Designing a nanobody against the mundticin KS immunity protein

The nanobody covered a largely helical surface of the mundticin KS immunity protein from Streptococcus, where charged and polar side chains lay among a few nonpolar ones.

Target sequence: MVFWGKRRDEALIIIDDLLATLDNNVKINPLRQLLQSYHEELKNSGTSTPYILSRLNVDLSTVLVENAIHPTREQSAKLKELRALQNIRIL

Starting nanobody: QVQLQESGGGLVQAGGSLRLSCAASGRTDSITNMGWFRQAPGKEREFVAAIRWSRGSTNYADSVKGRFTISRDNAKNTVYLQMNSLKPEDTAVYYCAALVERGGFLEYKYWGQGTQVTVSS

Folding the sequences together gives this model.
């Protein structure tokens, strides 16, 4: 098991949890597609996880505002956890 | 390749309880989560609850949190939705769905036929 992959693995779990709350609803489709795209990038990327998460955080803000998407309390908590991964210190 | 069968729906008085079951069969190795959705007449289908197949986490809609509990029986490939303190606004057709991974993408590909839950006042 590779310990420096923990941040990536945690991000994938959080994204899975968010995707598990999203139907194939047209209104939330832009959020779902964004999360699916970053899930794929994190799984397959040779790029460092912090750079991927930085882009995701910017794109999330844009998608939510542009589509008037209001996350539930649980979704907001998960998004907050996802954003916090940029600041996790190596143990 | 995955078949989902819901059961346990019915008529119940407000404040009552019901337990829904969803049995999964076929090729279940790609399932990452099982979810429950519901659709009331004239409304769009909405998320209710989901559970990670590996027991990693549960997620609930705000409207059911604290009243509904999703759980899994590993041996039976079955998920349950325990619905307590039912309200008339919980009246809907409840659907079980399987979230599957395909090429790094996750989507609810397989759906059951639905089971009616009716909560009378």
């Amino acid at each position: 098991m590779v310990f420096w992959g923990k941040r990536r693995d945690e991000a994938l779990i959080i994204i899975d949890d968010l995707l598990a709350t999203l139907d194939n609803n047209v209104k939330i489709n832009p959020l779902r597609q964004l999360l699916q795209s970053y899930h794929e990038e994190l799984k397959n990327s040779g790029t460092s996880t912090p750079y991927i998460l930085s882009r995701l955080n910017v794109d999330l803000s844009t998608v939510l505002v542009e589509n008037a998407i209001h996350p539930t309390r649980e979704q907001s908590a998960k998004l907050k956890e996802l954003r916090a991964l940029q600041n996790i210190r190596i143990l | 390749q995955v078949q989902l069968q819901e059961s346990g729906g019915g008529l119940v008085q407000a404040g009552g309880s019901l337990r829904l079951s969803c049995a999964a069969s076929g090729r279940t190795d790609s399932i990452t989560n099982m979810g429950w959705f519901r659709q009331a007449p004239g409304k769009e289908r909405e998320f209710v609850a989901a559970i990670r197949w590996s027991r990693g986490s549960t997620n609930y809609a705000d409207s059911v949190k604290g009243r509904f509990t999703i759980s899994r029986d590993n041996a039976k490939n079955t998920v349950y939705l325990q619905m307590n303190s039912l309200k008339p606004e919980d009246t809907a057709v409840y659907y079980c769905a399987a979230l599957v991974e395909r090429g790094g993408f996750l989507e609810y590909k397989y759906w059951g036929q639905g089971t009616q839950v009716t909560v009378s006042s």

All structures and outcomes were computed rather than measured, with each edit judged from a predicted interface. Numbering is sequential along each chain and follows no antibody scheme. Each design was made from the working design, the best so far, and compared with it; edits were kept only where stated.

1. E101V, in CDR3, reduced predicted binding. The glutamate had formed a salt bridge with target K43, whereas the valine variant could not be placed reliably on the target. A short, nonpolar side chain cannot pair with lysine, which probably explains the loss.

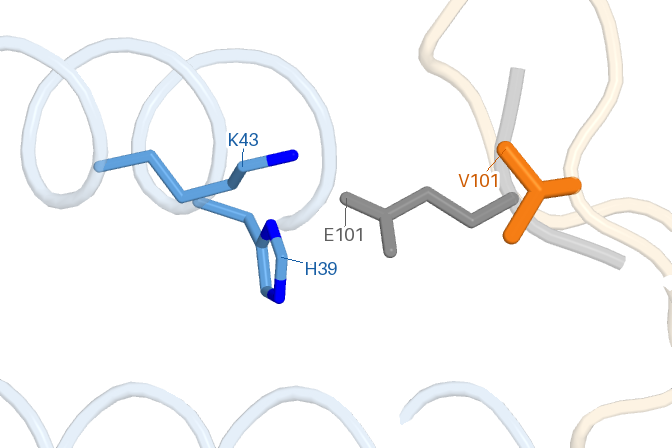
E101V is shown beside target H39 and K43, with the old side chain gray, the new one orange and target residues blue. In every panel, a dashed line is a polar contact in that particular model; a bond that most other predictions lack is treated as absent in the text.

2. With G104S/L106F in CDR3, the modelled interface improved. Position 104 exchanged a backbone hydrogen bond to target H39 for packing against E40. The phenylalanine, like the leucine, lay against target L19 and H39 and kept a backbone hydrogen bond to Q36. Either larger side chain may have fitted better, and both were kept.

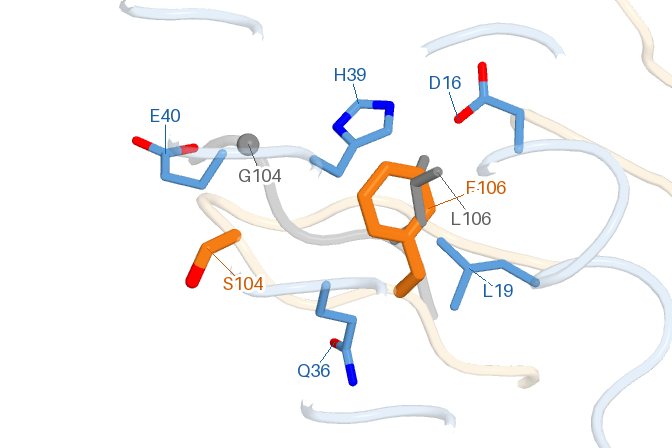
G104S/L106F is shown with target D16, L19, Q36, H39 and E40.

3. N59S/E101Y scored below the working design. In CDR2, the shorter serine gave up most of the asparagine's packing against target D17 and T21. The tyrosine reached target H39 and hydrogen-bonded to E40, but forfeited the salt bridge to K43. The new contacts apparently did not repay these losses.

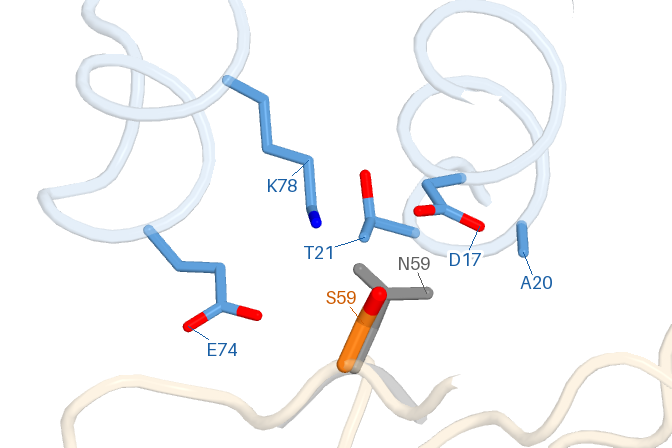
N59S is shown near target D17, T21, E74 and K78.

4. The CDR3 pair G103N/E107T was predicted to boost binding and was carried forward. Before and after, position 103 had no stable partner and position 107 only grazed target N24. The benefit may have come through loop shape, since binder S104 gained hydrogen bonds to target H39 and the backbone of E40.

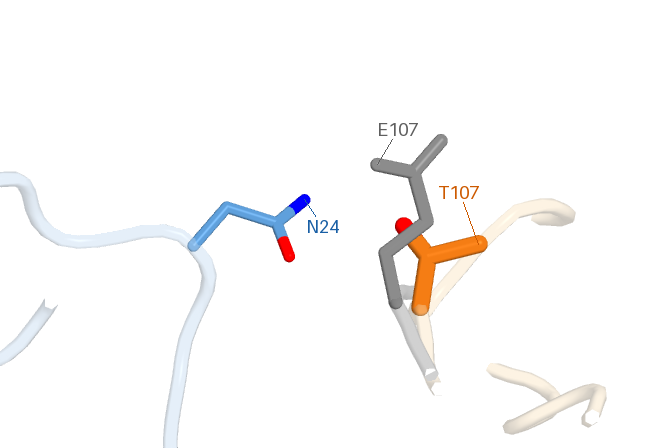
E107T is shown beside target N24.

5. L99P/S104Y greatly reduced predicted binding, leaving no dependable model of the complex. The leucine had rested on target A20, and the serine had hydrogen-bonded to target H39 and E40. Proline may have distorted CDR3, or tyrosine may have been too bulky.

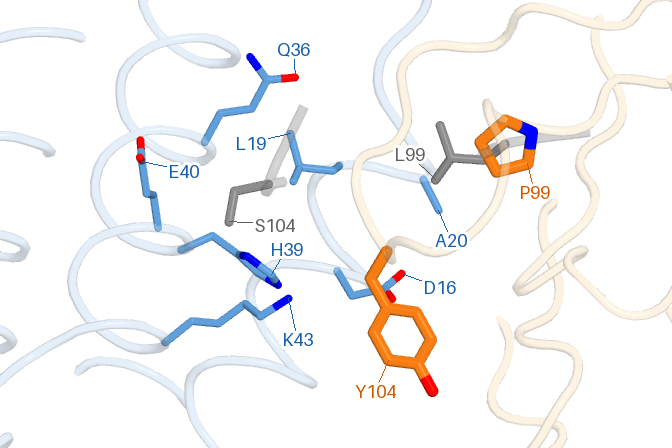
L99P/S104Y is laid onto the earlier pose, near target A20, H39 and E40.

6. On reverting one residue with F106L, the modelled interface deteriorated. Leucine touched the same target residues as phenylalanine, D16, L19 and H39, but binder S104 lost its packing on target H39 and its hydrogen bond to the E40 backbone. In this sequence, the ring may have helped to position its neighbours.

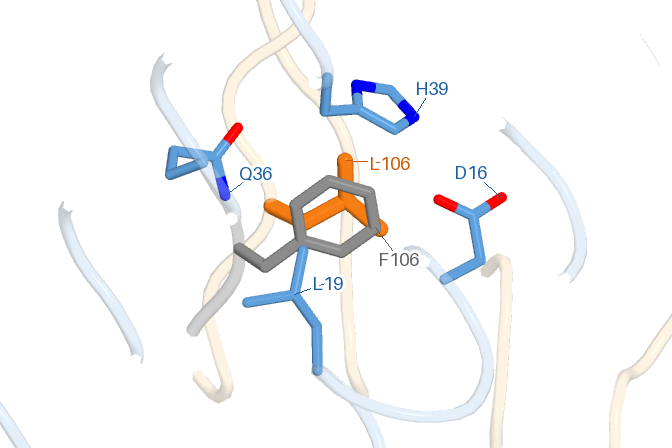
F106L is shown with target D16, L19, Q36 and H39.

7. N33S/Y108D scored far below the working design, and its placement was uncertain. The CDR1 asparagine had hydrogen-bonded to target D16, and the CDR3 tyrosine to the backbone of target A20. Both had packed against that alanine. Shorter replacements probably uncovered it, while aspartate added negative charge near an acidic surface.

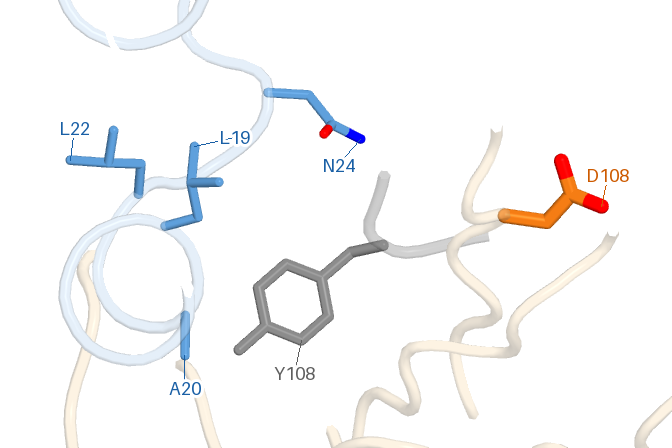
Y108D is laid onto the earlier pose, beside target L19, A20, L22 and N24.

8. T32G/F105Y left predicted binding about unchanged. Both sites were peripheral: glycine lost a faint CDR1 contact with target D16, and either ring at 105 merely brushed target Q36. Elsewhere, binder R55 gained salt bridges to target D16 and D17, perhaps offsetting the lost bridge to K43 and reduced packing on A20.

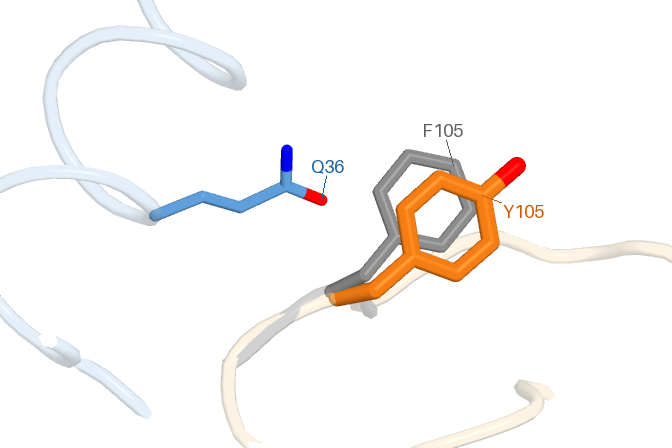
F105Y is shown beside target Q36.

9. N33L/A50M was predicted to diminish binding sharply, and no convincing complex emerged. Leucine could not replace the asparagine's hydrogen bond to target D16. The CDR2 alanine had sat just within reach of target A20, where a long methionine may have caused crowding.

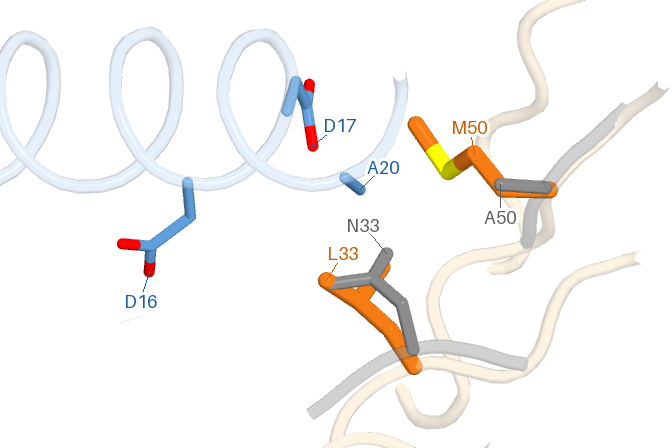
N33L/A50M is shown with target D16, D17 and A20.

10. R55Y, in CDR2, scored about level with the working design. Tyrosine lay against target I13 just as arginine had, suggesting that the positive charge contributed little here.

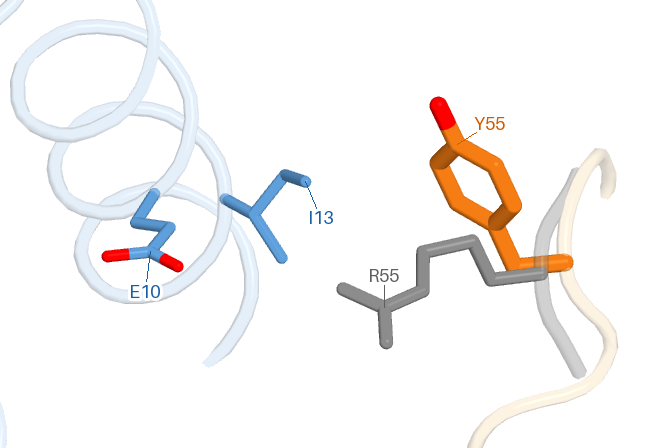
R55Y is shown near target E10 and I13.

11. Predicted binding was reduced by L99I/E101D. Isoleucine, which branches closer to the backbone, lost the leucine's contact with target A20. Aspartate, one carbon shorter than glutamate, lost the salt bridge to target K43. Shape and reach therefore seemed to matter even when chemical class was preserved.

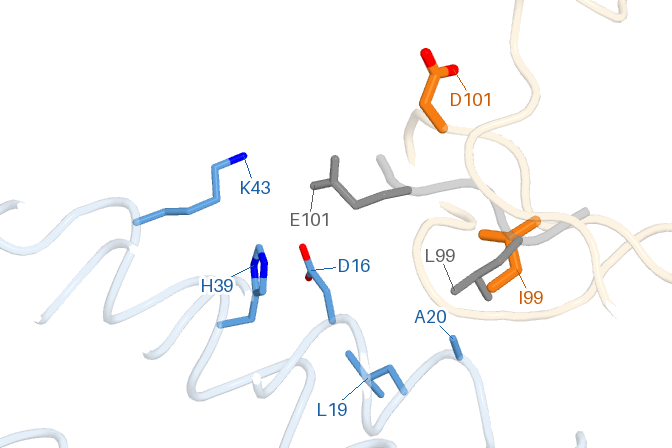
L99I/E101D is shown with target A20, H39 and K43.

12. N33H improved predicted binding and entered the working design. The asparagine had hydrogen-bonded to target D16; histidine instead packed against it and hydrogen-bonded to D17, while still covering A20. A polar ring probably suited this boundary between acidic and nonpolar surface. In the framework, the backbone of Y60 also gained a hydrogen bond to target E74.

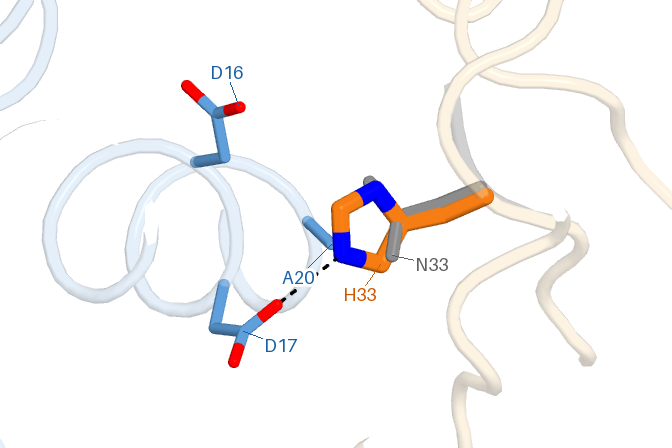
N33H is shown beside target D16, D17 and A20.

13. With S57I/S104A, the modelled interface deteriorated markedly. Each edit removed a hydroxyl: CDR2 position 57 lost its hydrogen bond to target D17, and position 104 lost those to target H39 and E40, retaining only packing on E40. Either loss could have driven the decline.

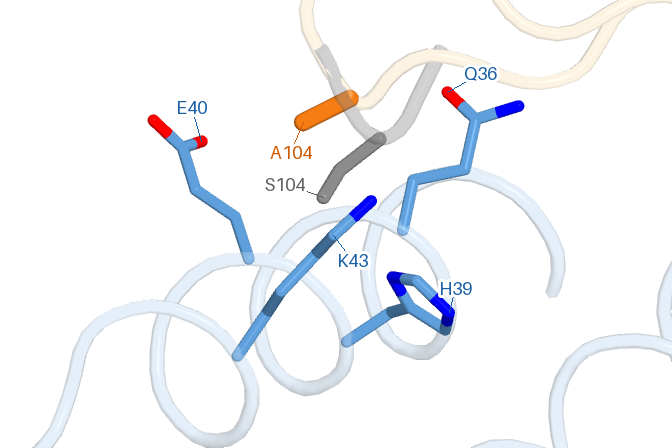
S104A is shown with target Q36, H39, E40 and K43.

14. The CDR2 pair S57Y/N59H scored below the working design. Histidine kept the contact with target T21 and added packing on D17, but tyrosine lost the serine's hydrogen bond to D17. Its hydroxyl was presumably carried too far out to substitute.

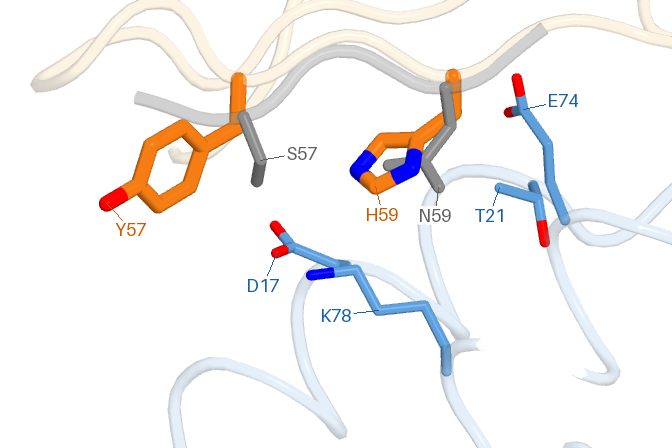
S57Y/N59H is shown with target D17, T21, E74 and K78.

15. R52F/Y108D reduced predicted binding severely, with no trustworthy binding geometry. The CDR2 arginine had formed salt bridges with target D16 and D17 and a hydrogen bond to the I13 backbone, none of which phenylalanine can supply. The tyrosine covering target A20 was also removed, so neither edit could be blamed alone.

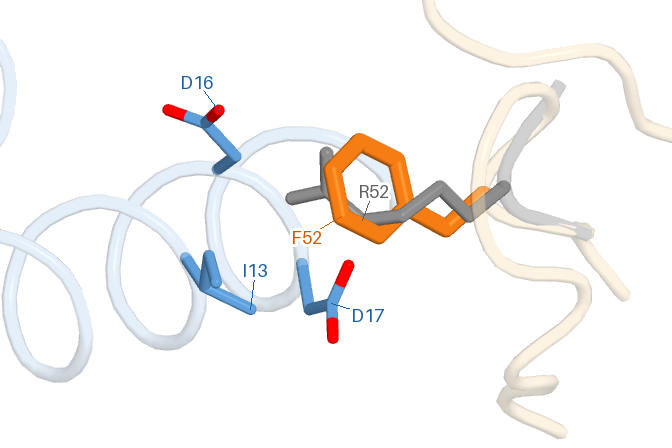
R52F is laid onto the earlier pose, beside target I13, D16 and D17.

16. H33S/F106L was predicted to diminish binding greatly. Serine held none of the histidine's contacts with target D16, D17 and A20, and leucine no longer packed against target H39. Binder R52, S57 and S104 each lost a hydrogen bond too, suggesting a loosening across several loops.

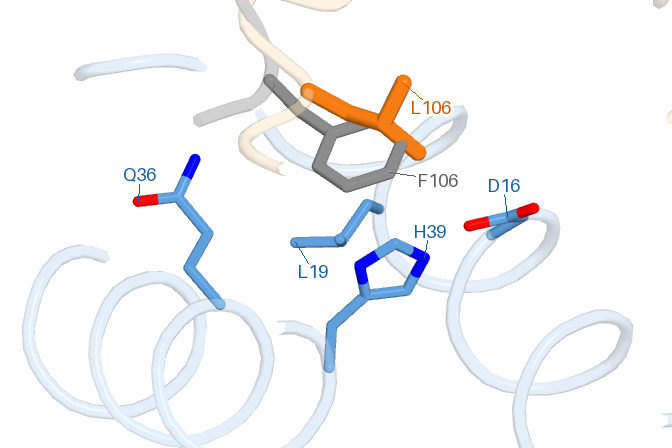
F106L is shown beside target D16, L19, Q36 and H39.

17. S57K/S104N scored far below the working design. Lysine replaced a hydrogen bond to target D17 with a salt bridge, but approached the positive charge of target K78. Asparagine kept a hydrogen bond to target H39 and lost the one to the E40 backbone. Repulsion, a poorer loop fit or both may have outweighed the new bridge.

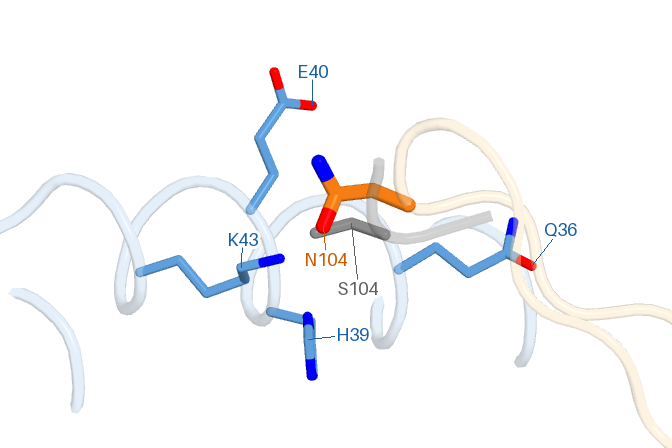
S104N is shown with target Q36, H39, E40 and K43.

18. After T58V/Y108P, predicted binding was much reduced and the nanobody's position was unresolved. The CDR2 threonine had only skimmed target E74. Proline seemed the likelier cause, since it removed the tyrosine's packing and hydrogen bond at target A20, although it was not tested alone.

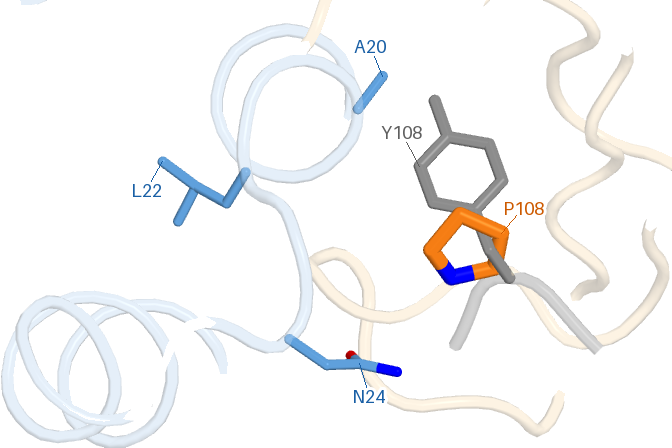
Y108P is laid onto the earlier pose, near target A20, L22 and N24.

19. R55S/F106L improved predicted binding, and both edits were kept. Neither residue at 55 engaged the target steadily, and leucine preserved the phenylalanine's contacts. Binder A50, E101 and S104 gained contacts with target A20, H39 and K43, respectively, while some polar contacts to target D16, D17 and H39 disappeared. These exchanges do not clearly explain the gain, particularly as F106L alone had scored below an earlier working design.

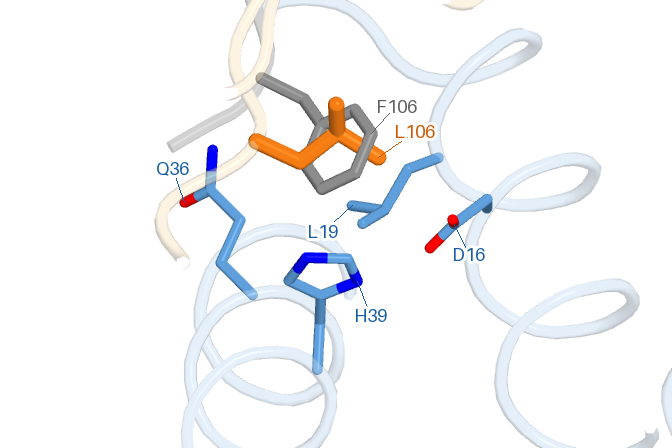
F106L is shown among target D16, L19, Q36 and H39.

Design 19 was the best overall and scored far above the start. It carried N33H/R55S/G103N/G104S/E107T, with position 106 restored to leucine.

Final sequence: QVQLQESGGGLVQAGGSLRLSCAASGRTDSITHMGWFRQAPGKEREFVAAIRWSSGSTNYADSVKGRFTISRDNAKNTVYLQMNSLKPEDTAVYYCAALVERNSFLTYKYWGQGTQVTVSS

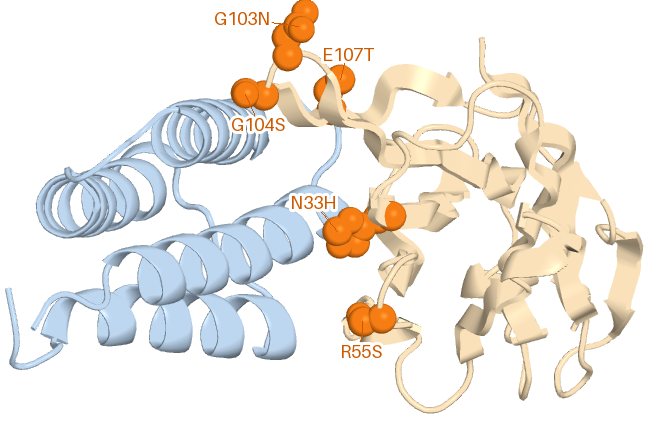
The final complex is shown with the target pale blue, the binder pale orange and side chains that differ from the start as orange spheres.

Against this target, the predictions favor a binder that covers A20 while offering polar partners to the nearby D16 and D17. In the nanobody, that means histidine at 33, arginine at 52, leucine at 99 and tyrosine at 108, with small residues at 50 and 57. Along target Q36 to N44, they favor a glutamate at binder position 101 long enough to reach target K43, a small hydrogen-bonding serine at 104, and a hydrophobic residue at 106, either leucine or phenylalanine depending on the surrounding sequence. Framework R45 and K65 added salt bridges to target D23 and E74, but were never varied.

The predictions argue against shortening or neutralizing binder E101, removing the ring at 108, putting proline at CDR3 contact sites, or placing bulky or positive residues at 57. Most of these preferences came from paired edits and remain inferences; the most direct support is for histidine at 33 and glutamate at 101.